Side-chain swaps in an antibody Fv against a Patescibacteria four helix bundle protein

Target, a four helix bundle protein from the Patescibacteria group (possibly one domain of it): MVKNDTEKRVYDLEERTARFAEAIIDFCKTIPENVITRPIITQLVKAGTSQAANYYEACEAETTKDFIHKIGIVLKEIRETKLWLRLIARAHEPCKNRSRELWKEAHELNLIFAKSRKTAKENEAKQQRIHH

Starting Fv, numbered sequentially along each chain: VH: EVQLVESGGGLVQPGGSLRLSCAASGFTGKYFAVHWVRQAPGKGLEWVGWIDTPVGETDYADSVKGRFTISADTSKNTAYLQMNSLRAEDTAVYYCARKKNFRFYWGQGTLVTVSS VL: DIQMTQSPSSLSASVGDRVTITCRASQDIYGYLAWYQQKPGKAPKLLIYSADKLQSGVPSRFSGSGSGTDFTLTISSLQPEDFATYYCQQYFSLPYTFGQGTKVEIK

Modelled complex:
């Protein structure tokens, strides 16, 4: 377990998730389309943009339970994005280095949101115990 | 309309304490980040610290670490800045700021004067 | 910490002039840069975010450019209401930091 995710990182997550989605779109535009790459590109765009949309929805949460649930969806989309980045690099080797850079950003977002969800769950558990 | 309102400023002696509040209204959702920024008279802007309310994570400028504490009450849509061991150089207008939907919202500021 | 250096510290210009203010970061901030306008006794007002994106309600005479470490705010035709102090701010990493400010005065 690594505890270094609070050090000098971008914390404007609305902007960071949007920039990642834009980077995924731009990356996918550079990939030649064929019978192998087209299905992967479709899934990569969907997952890469959905993580931002779901984070924006999480920011509208009115309860801790709703927030925890919505961050779970963000994490699912990020994990999916990491898979599609791995697969597109196999399908089109010339994009391997750029795909790795995007995978690293997806991984950092995963760490940030996993910590957010864990802390929110811990805070919810503490509140439930206060009345004992 | 969306508003941030700081309160709790005033005159305090060196070594004293003061608590500022930043009340938000017109925002949807209860999970947000709040930054505190200060401006000494005739000087530029200095970031003081931040809280991310979903996780309760905080961070502070070196100039205030150990003396200032940021907290939040999401049920009241309010953040707090607890200032302890105040020094003359802490004299400033204190702003709270929040970024949401690619907009930066600033309160009007509250003046803290540290003087004997 | 990331240091932000603005140039110039002050400038005088006439209504209608093109004004350029620069901001340099001590390390790559990947376009996580905002520009603020501040008038005496008022809170800062956001003009530009993400280095080049105009905030809603800000006149189109304001524009931002740059990436990496070198950034520019441009006012294409200075208006009387543009006399203010301008700050850049990085929000790439904590602690967030501001430039020292540029005071724009009318000749």
């Amino acid at each position: 377990m690594v505890k270094n995710d609070t050090e000098k990182r971008v914390y404007d997550l609305e902007e960071r998730t949007a920039r990642f989605a834009e980077a995924i779109i731009d990356f996918c535009k550079t990939i030649p389309e064929n019978v192998i790459t087209r299905p992967i590109i479709t899934q990569l765009v969907k997952a890469g943009t959905s993580q931002a949309a779901n984070y924006y929805e999480a920011c509208e949460a009115e309860t801790t339970k709703d927030f925890i649930h919505k961050i779970g969806i963000v994490l699912k989309e990020i994990r999916e994005t990491k898979l599609w980045l791995r697969l597109i690099a196999r399908a089109h080797e010339p994009c391997k280095n750029r795909s790795r850079e995007l995978w690293k950003e997806a991984h950092e977002l995963n760490l940030i949101f996993a910590k957010s969800r864990k802390t929110a769950k811990e805070n919810e558990a503490k509140q439930q115990r206060i009345h004992h | 309309e969306v508003q941030l309102v700081e309160s709790g400023g005033g005159l305090v002696q060196p070594g004293g304490s003061l608590r500022l509040s930043c009340a938000a209204s017109g925002f949807t959702g209860k999970y947000f980040a709040v930054h505190w920024v200060r401006q000494a008279p005739g000087k530029g802007l200095e970031w003081v610290g931040w809280i991310d309310t979903p996780v309760g994570e905080t961070d502070y400028a070196d100039s205030v670490k150990g003396r200032f504490t940021i907290s939040a009450d999401t049920s009241k849509n309010t953040a707090y800045l607890q200032m302890n061991s105040l020094r003359a150089e802490d004299t400033a207008v204190y702003y709270c700021a929040r970024k949401k939907n690619f907009r930066f919202y600033w309160g009007q500021g509250t003046l803290v004067t540290v003087s004997s | 910490d990331i240091q932000m250096t603005q140039s110039p510290s002050s400038l005088s210009a006439s209504v209608g002039d093109r004004v350029t203010i620069t901001c340099r970061a001590s390390q790559d901030i990947y376009g996580y840069l905002a520009w603020y306008q501040q008038k005496p006794g008022k809170a800062p007002k956001l003009l530009i975010y993400s280095a080049d994106k105009l905030q809603s309600g800000v006149p189109s005479r304001f524009s931002g450019s740059g990436s990496g470490t070198d950034f520019t705010l441009t006012i294409s035709s200075l208006q009387p209401e543009d006399f203010a102090t301008y700050y850049c701010q990085q929000y790439f990493s904590l602690p967030y930091t501001f430039g020292q400010g540029t005071k724009v005065e009318i000749k």

All structures and binding outcomes here were computed, and none was checked by experiment.

Design 1. Heavy G29A, heavy K100R and light F92Y together greatly reduced predicted binding relative to the start, which remained the running best. Heavy G29 and light F92 had made backbone hydrogen bonds to target E62 and V10, respectively, and heavy K100 a salt bridge to target E60. The variant could not be placed reliably, and no single swap could be blamed.

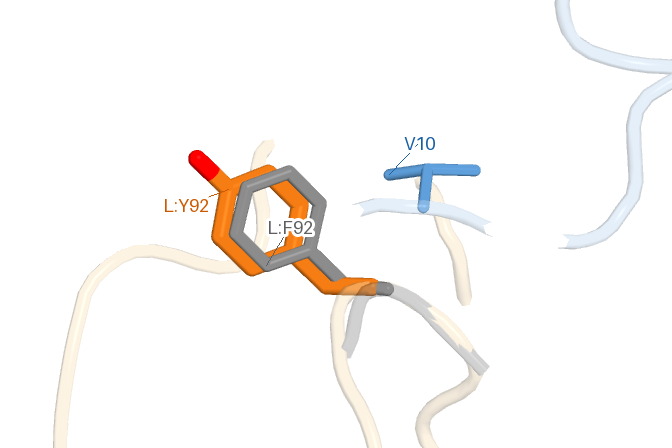
Light F92Y near target V10, overlaid on the earlier pose, with the old side chain gray, the new one orange and target residues blue. Dashes in these pictures mark polar contacts in a single prediction; the text counts only contacts that most of the models share.

Design 2. Heavy F104E was computed to be favorable and became the running best. Neither side chain at this CDR-H3 position touched the target consistently, so the contacts did not explain the gain.

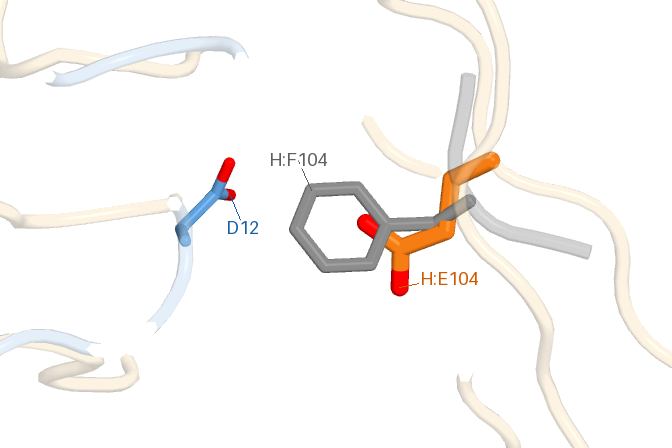
Heavy F104E, with target D12.

Design 3. Heavy D59Y, light Y32K and light L94N made a far poorer predicted binder and were dropped. Heavy D59 had lacked a stable contact, but light Y32 had rested against target V10, E15 and R19, and light L94 against target Y11. No dependable pose emerged. Replacing packing groups with polar ones may have contributed.

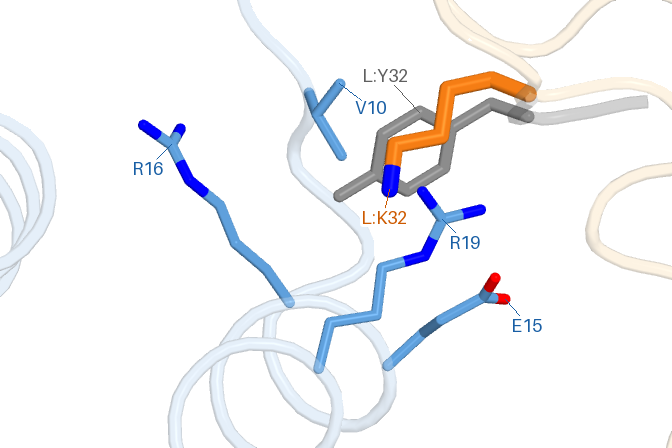
Light Y32K overlaid on the earlier pose, with target V10, E15, R16 and R19.

Design 4. Light G31D underperformed the running best in silico and was set aside. In CDR-L1, a salt bridge to target R19 replaced the glycine's backbone hydrogen bond to it. Light Y30 also lost its backbone bond to that arginine, and light Y32 its packing on target E15. The new charge pair apparently did not repay these losses.

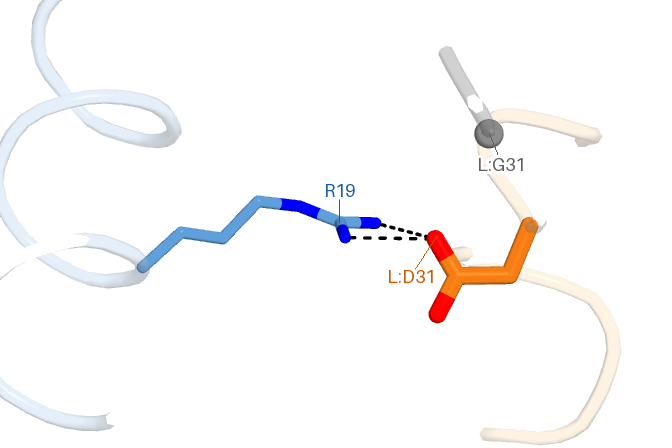
Light G31D, with target R19.

Design 5. With light Y30L, K53R and L94F, predicted binding was improved, and all three entered the running best. Light L30 kept the backbone bond to target R19, and light F94 packed against target Y11 as the leucine had. In CDR-L2, light R53 formed a salt bridge to target E22 that the lysine had not, while light G31 and S50 lost hydrogen bonds to target R19. The bridge was a plausible benefit, but no swap was tested alone.

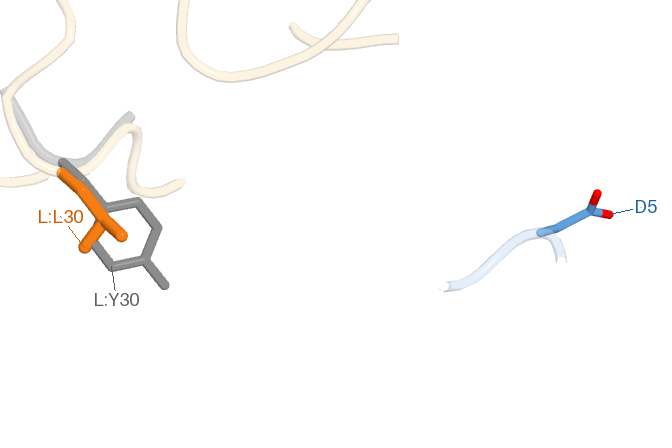
Light Y30L, with target D5.

Design 6. Heavy V55A, heavy K100W and light Y32D were predicted to weaken binding sharply and were not kept. Heavy V55 had packed against target S116 and T119, heavy K100 had paired with target E60, and light Y32 had covered target V10, E15 and R19. The modelled pose was too uncertain to show new contacts. Lost packing, the missing positive charge or an acid near target E15 could each have mattered.

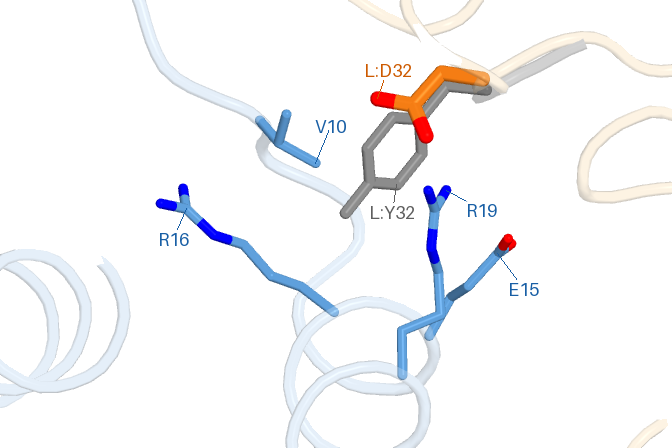
Light Y32D overlaid on the earlier pose, with target V10, E15, R16 and R19.

Design 7. Heavy K99N was computed to be highly unfavorable and was discarded. This CDR-H3 lysine had formed a salt bridge with target D12, and with the shorter, neutral asparagine no credible pose was found. The charge pair probably helped anchor the Fv.

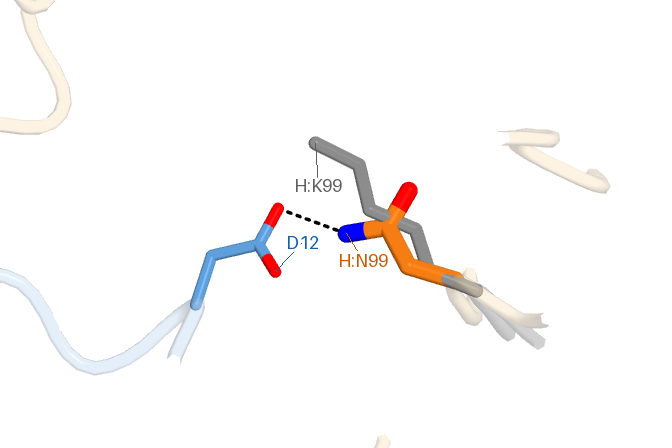
Heavy K99N, with target D12.

Design 8. Heavy E57F left predicted binding essentially unchanged, so the running best stood. The CDR-H2 glutamate had made a salt bridge to target R9 and a hydrogen bond to target Y11. Phenylalanine lay against target K115 and T119 instead, which suggested an even trade of polar contacts for packing.

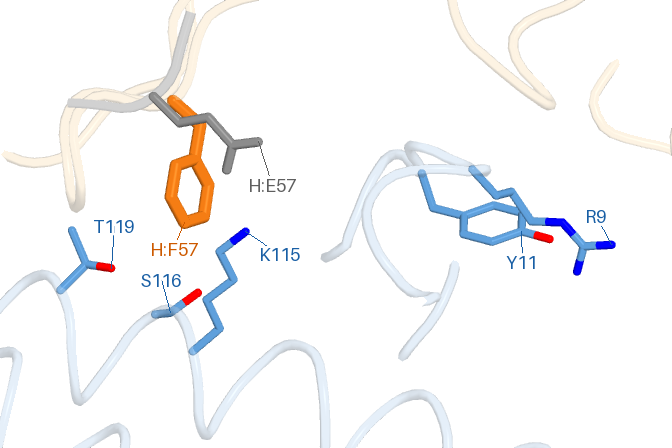
Heavy E57F, with target R9, Y11, K115, S116 and T119.

Design 9. Light Y32L underperformed badly in silico and was not retained. Leucine still packed against target E15 and R19 but no longer against V10, and new contact between light Y49 and target E15 did not compensate. The broad tyrosine ring seemed necessary to span this patch, consistent with the combinations that had put lysine or aspartate here.

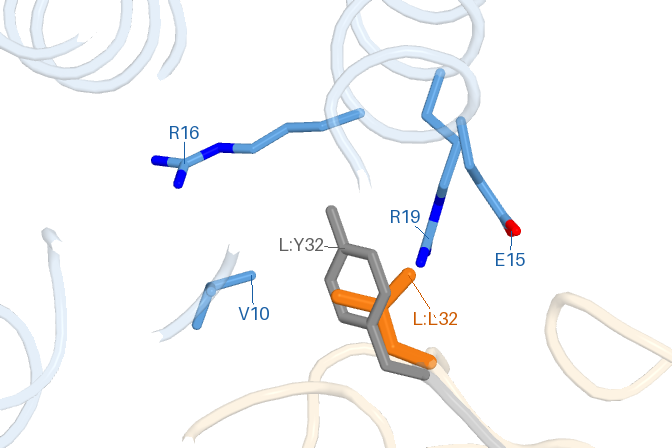
Light Y32L, with target V10, E15, R16 and R19.

Design 10. Light G31M was a poorer predicted binder, and the glycine stayed. Methionine packed against target R19, which glycine had only grazed in the running best. However, light L30 lost its backbone bond to that arginine, and light R53 ended up near its like charge. As with aspartate, an added side chain appeared to disturb the neighboring bond.

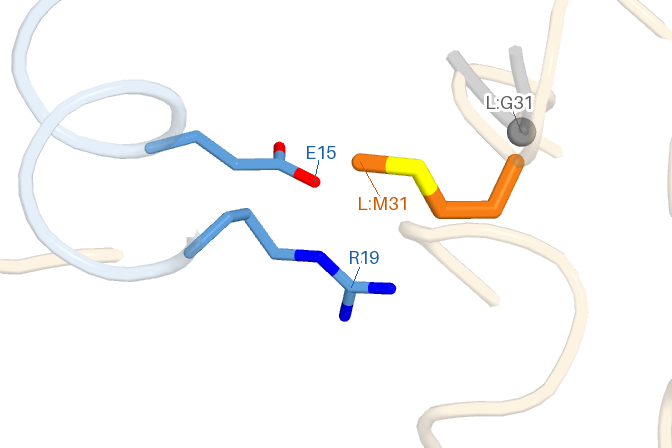
Light G31M, with target E15 and R19.

Design 11. Heavy N101H outperformed the running best in silico and replaced it. Histidine kept this CDR-H3 position's backbone bond to target E14 and its packing on target Y56, while its side chain bonded to target E14 and E60 rather than Y56. Heavy F102 lost a backbone bond to target E14, but light G31 and S50 regained their bonds to target R19. A ring able to both pack and donate hydrogen bonds likely suited this acidic site.

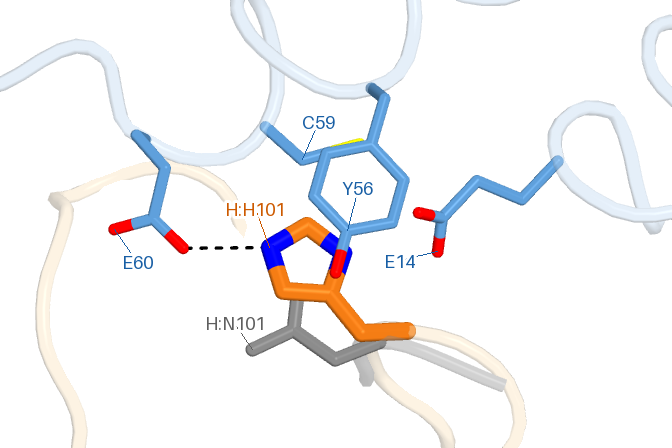
Heavy N101H, with target E14, Y56, C59 and E60.

Design 12. Predicted binding was greatly reduced by heavy T28K, heavy W50Y and light G31Q, and none was carried forward. Heavy K28 only brushed target C59 and E60, losing the threonine's hydrogen bond to E60. Heavy Y50 still packed against target Y11. Light Q31 traded a backbone bond to target R19 for packing, and light L30 again lost its bond there. This echoed the other light G31 swaps, although the blame could not be divided.

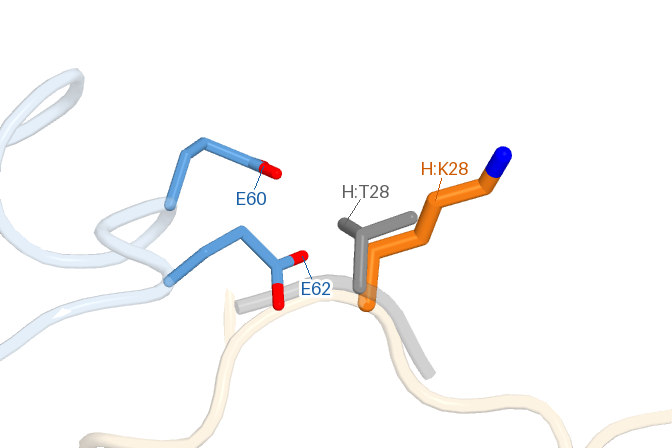
Heavy T28K, with target E60 and E62.

Design 13. Light S50E was predicted to weaken binding severely and was rejected. The CDR-L2 serine had hydrogen-bonded to target E15 and R19, whereas glutamate sat near the like charge of target E22. The pose shifted, with the heavy chain gaining bonds to target D12 and L13 but losing contacts with Y11, T119 and N123. A longer, negative side chain probably fitted poorly among the target's glutamates.

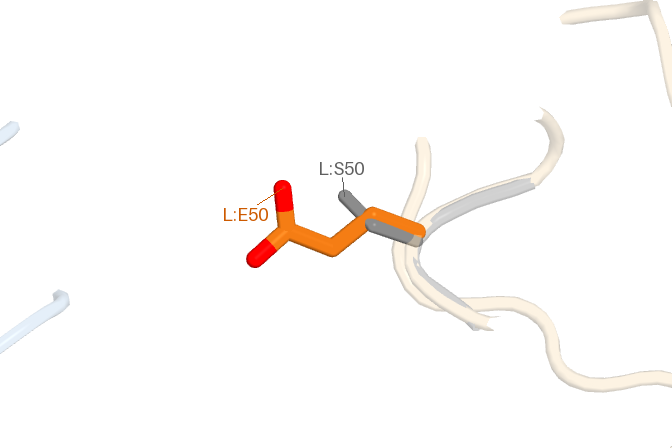
Light S50E, with the old binder overlaid on the new pose and no target residue near enough to draw.

Design 14. Light S93D was computed to be about neutral and was not adopted. The CDR-L3 serine had only skimmed target R9, and aspartate made similarly faint contact with target E7, R9 and Y11. Light F92 gained packing on target K8, while heavy E57 lost its bond to target Y11.

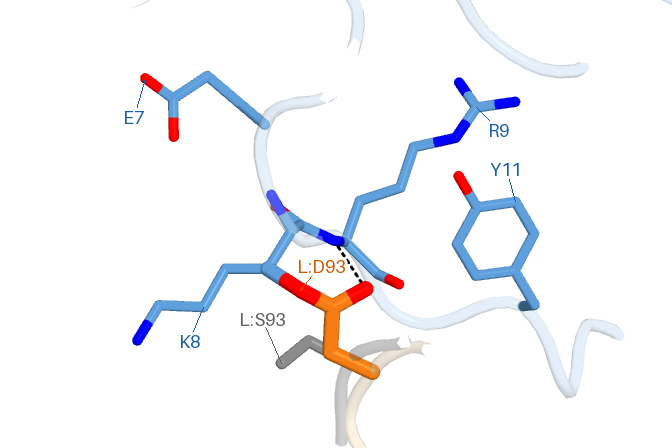
Light S93D, with target E7, K8, R9 and Y11.

Design 15. Heavy H101G was a much poorer predicted binder, so histidine remained. Glycine lost the hydrogen bonds to target E14 and E60 and scarcely reached target Y56. Heavy F102 packed against that tyrosine instead of target E14 and E15. The histidine side chain thus seemed both to engage the target and to position its neighbor.

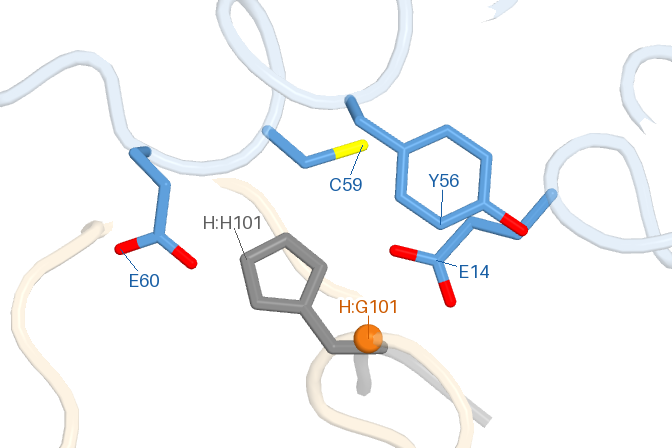
Heavy H101G, with target E14, Y56, C59 and E60.

Design 16. Light Y91V reduced predicted binding and was left out. The CDR-L3 tyrosine had both packed against and hydrogen-bonded to target E15, while valine merely grazed target V10. Light S50 also lost its bond to target R19. Valine presumably lacked the reach and the hydroxyl needed to engage the glutamate.

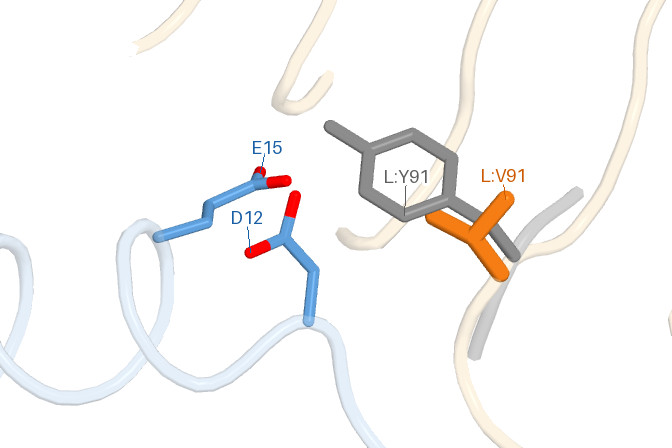
Light Y91V, with target D12 and E15.

Design 17. Light S93L performed about as well as the running best in silico and did not displace it. Leucine packed against target K8 and R9, where serine had made little contact. Like the aspartate result, this suggested a tolerant position at the edge of the interface.

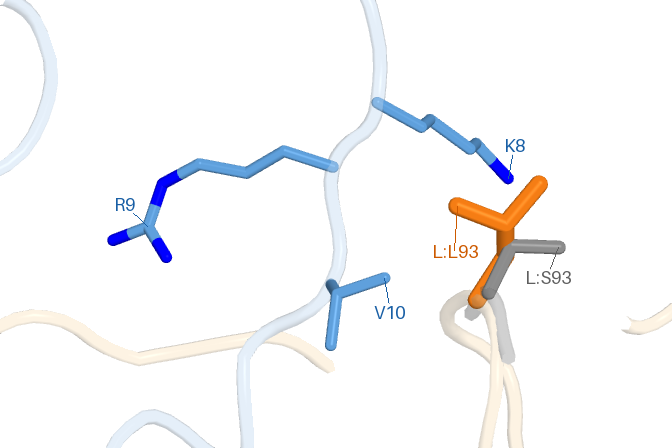
Light S93L, with target K8, R9 and V10.

Design 11 was the best overall, a far better predicted binder than the start, with a confidently modelled interface. It carried heavy N101H and F104E and light Y30L, K53R and L94F.

Final sequence: VH: EVQLVESGGGLVQPGGSLRLSCAASGFTGKYFAVHWVRQAPGKGLEWVGWIDTPVGETDYADSVKGRFTISADTSKNTAYLQMNSLRAEDTAVYYCARKKHFREYWGQGTLVTVSS VL: DIQMTQSPSSLSASVGDRVTITCRASQDILGYLAWYQQKPGKAPKLLIYSADRLQSGVPSRFSGSGSGTDFTLTISSLQPEDFATYYCQQYFSFPYTFGQGTKVEIK

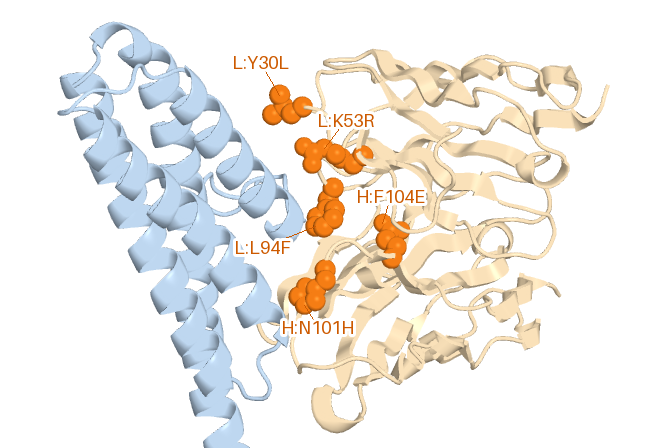
The final complex, with the target pale blue, the binder pale orange and side chains that differ from the start as orange spheres.

The predictions favored a CDR-H3 suited to the target's acidic residues: a positive lysine at heavy 99 for target D12 and E15, and histidine at heavy 101 for target E14, Y56 and E60. Heavy K100 also paired with target E60, though it was never changed alone. Glutamate was preferred to phenylalanine at heavy 104, for no evident reason.

Around target V10, E15 and R19, they favored tyrosines at light 32 and 91, a small hydrogen-bonding serine at light 50 and glycine at light 31. Light R53 facing target E22, light F94 against target Y11 and light L30 were supported only as a group. Heavy 57 and light 93 accepted both acidic and hydrophobic side chains.

The changes to avoid, according to the predictions, were a neutral replacement for heavy K99, glycine at heavy 101, smaller aliphatic groups in place of light Y32 or Y91, an acid at light 50, and added bulk at light 31, even when it brought a new contact.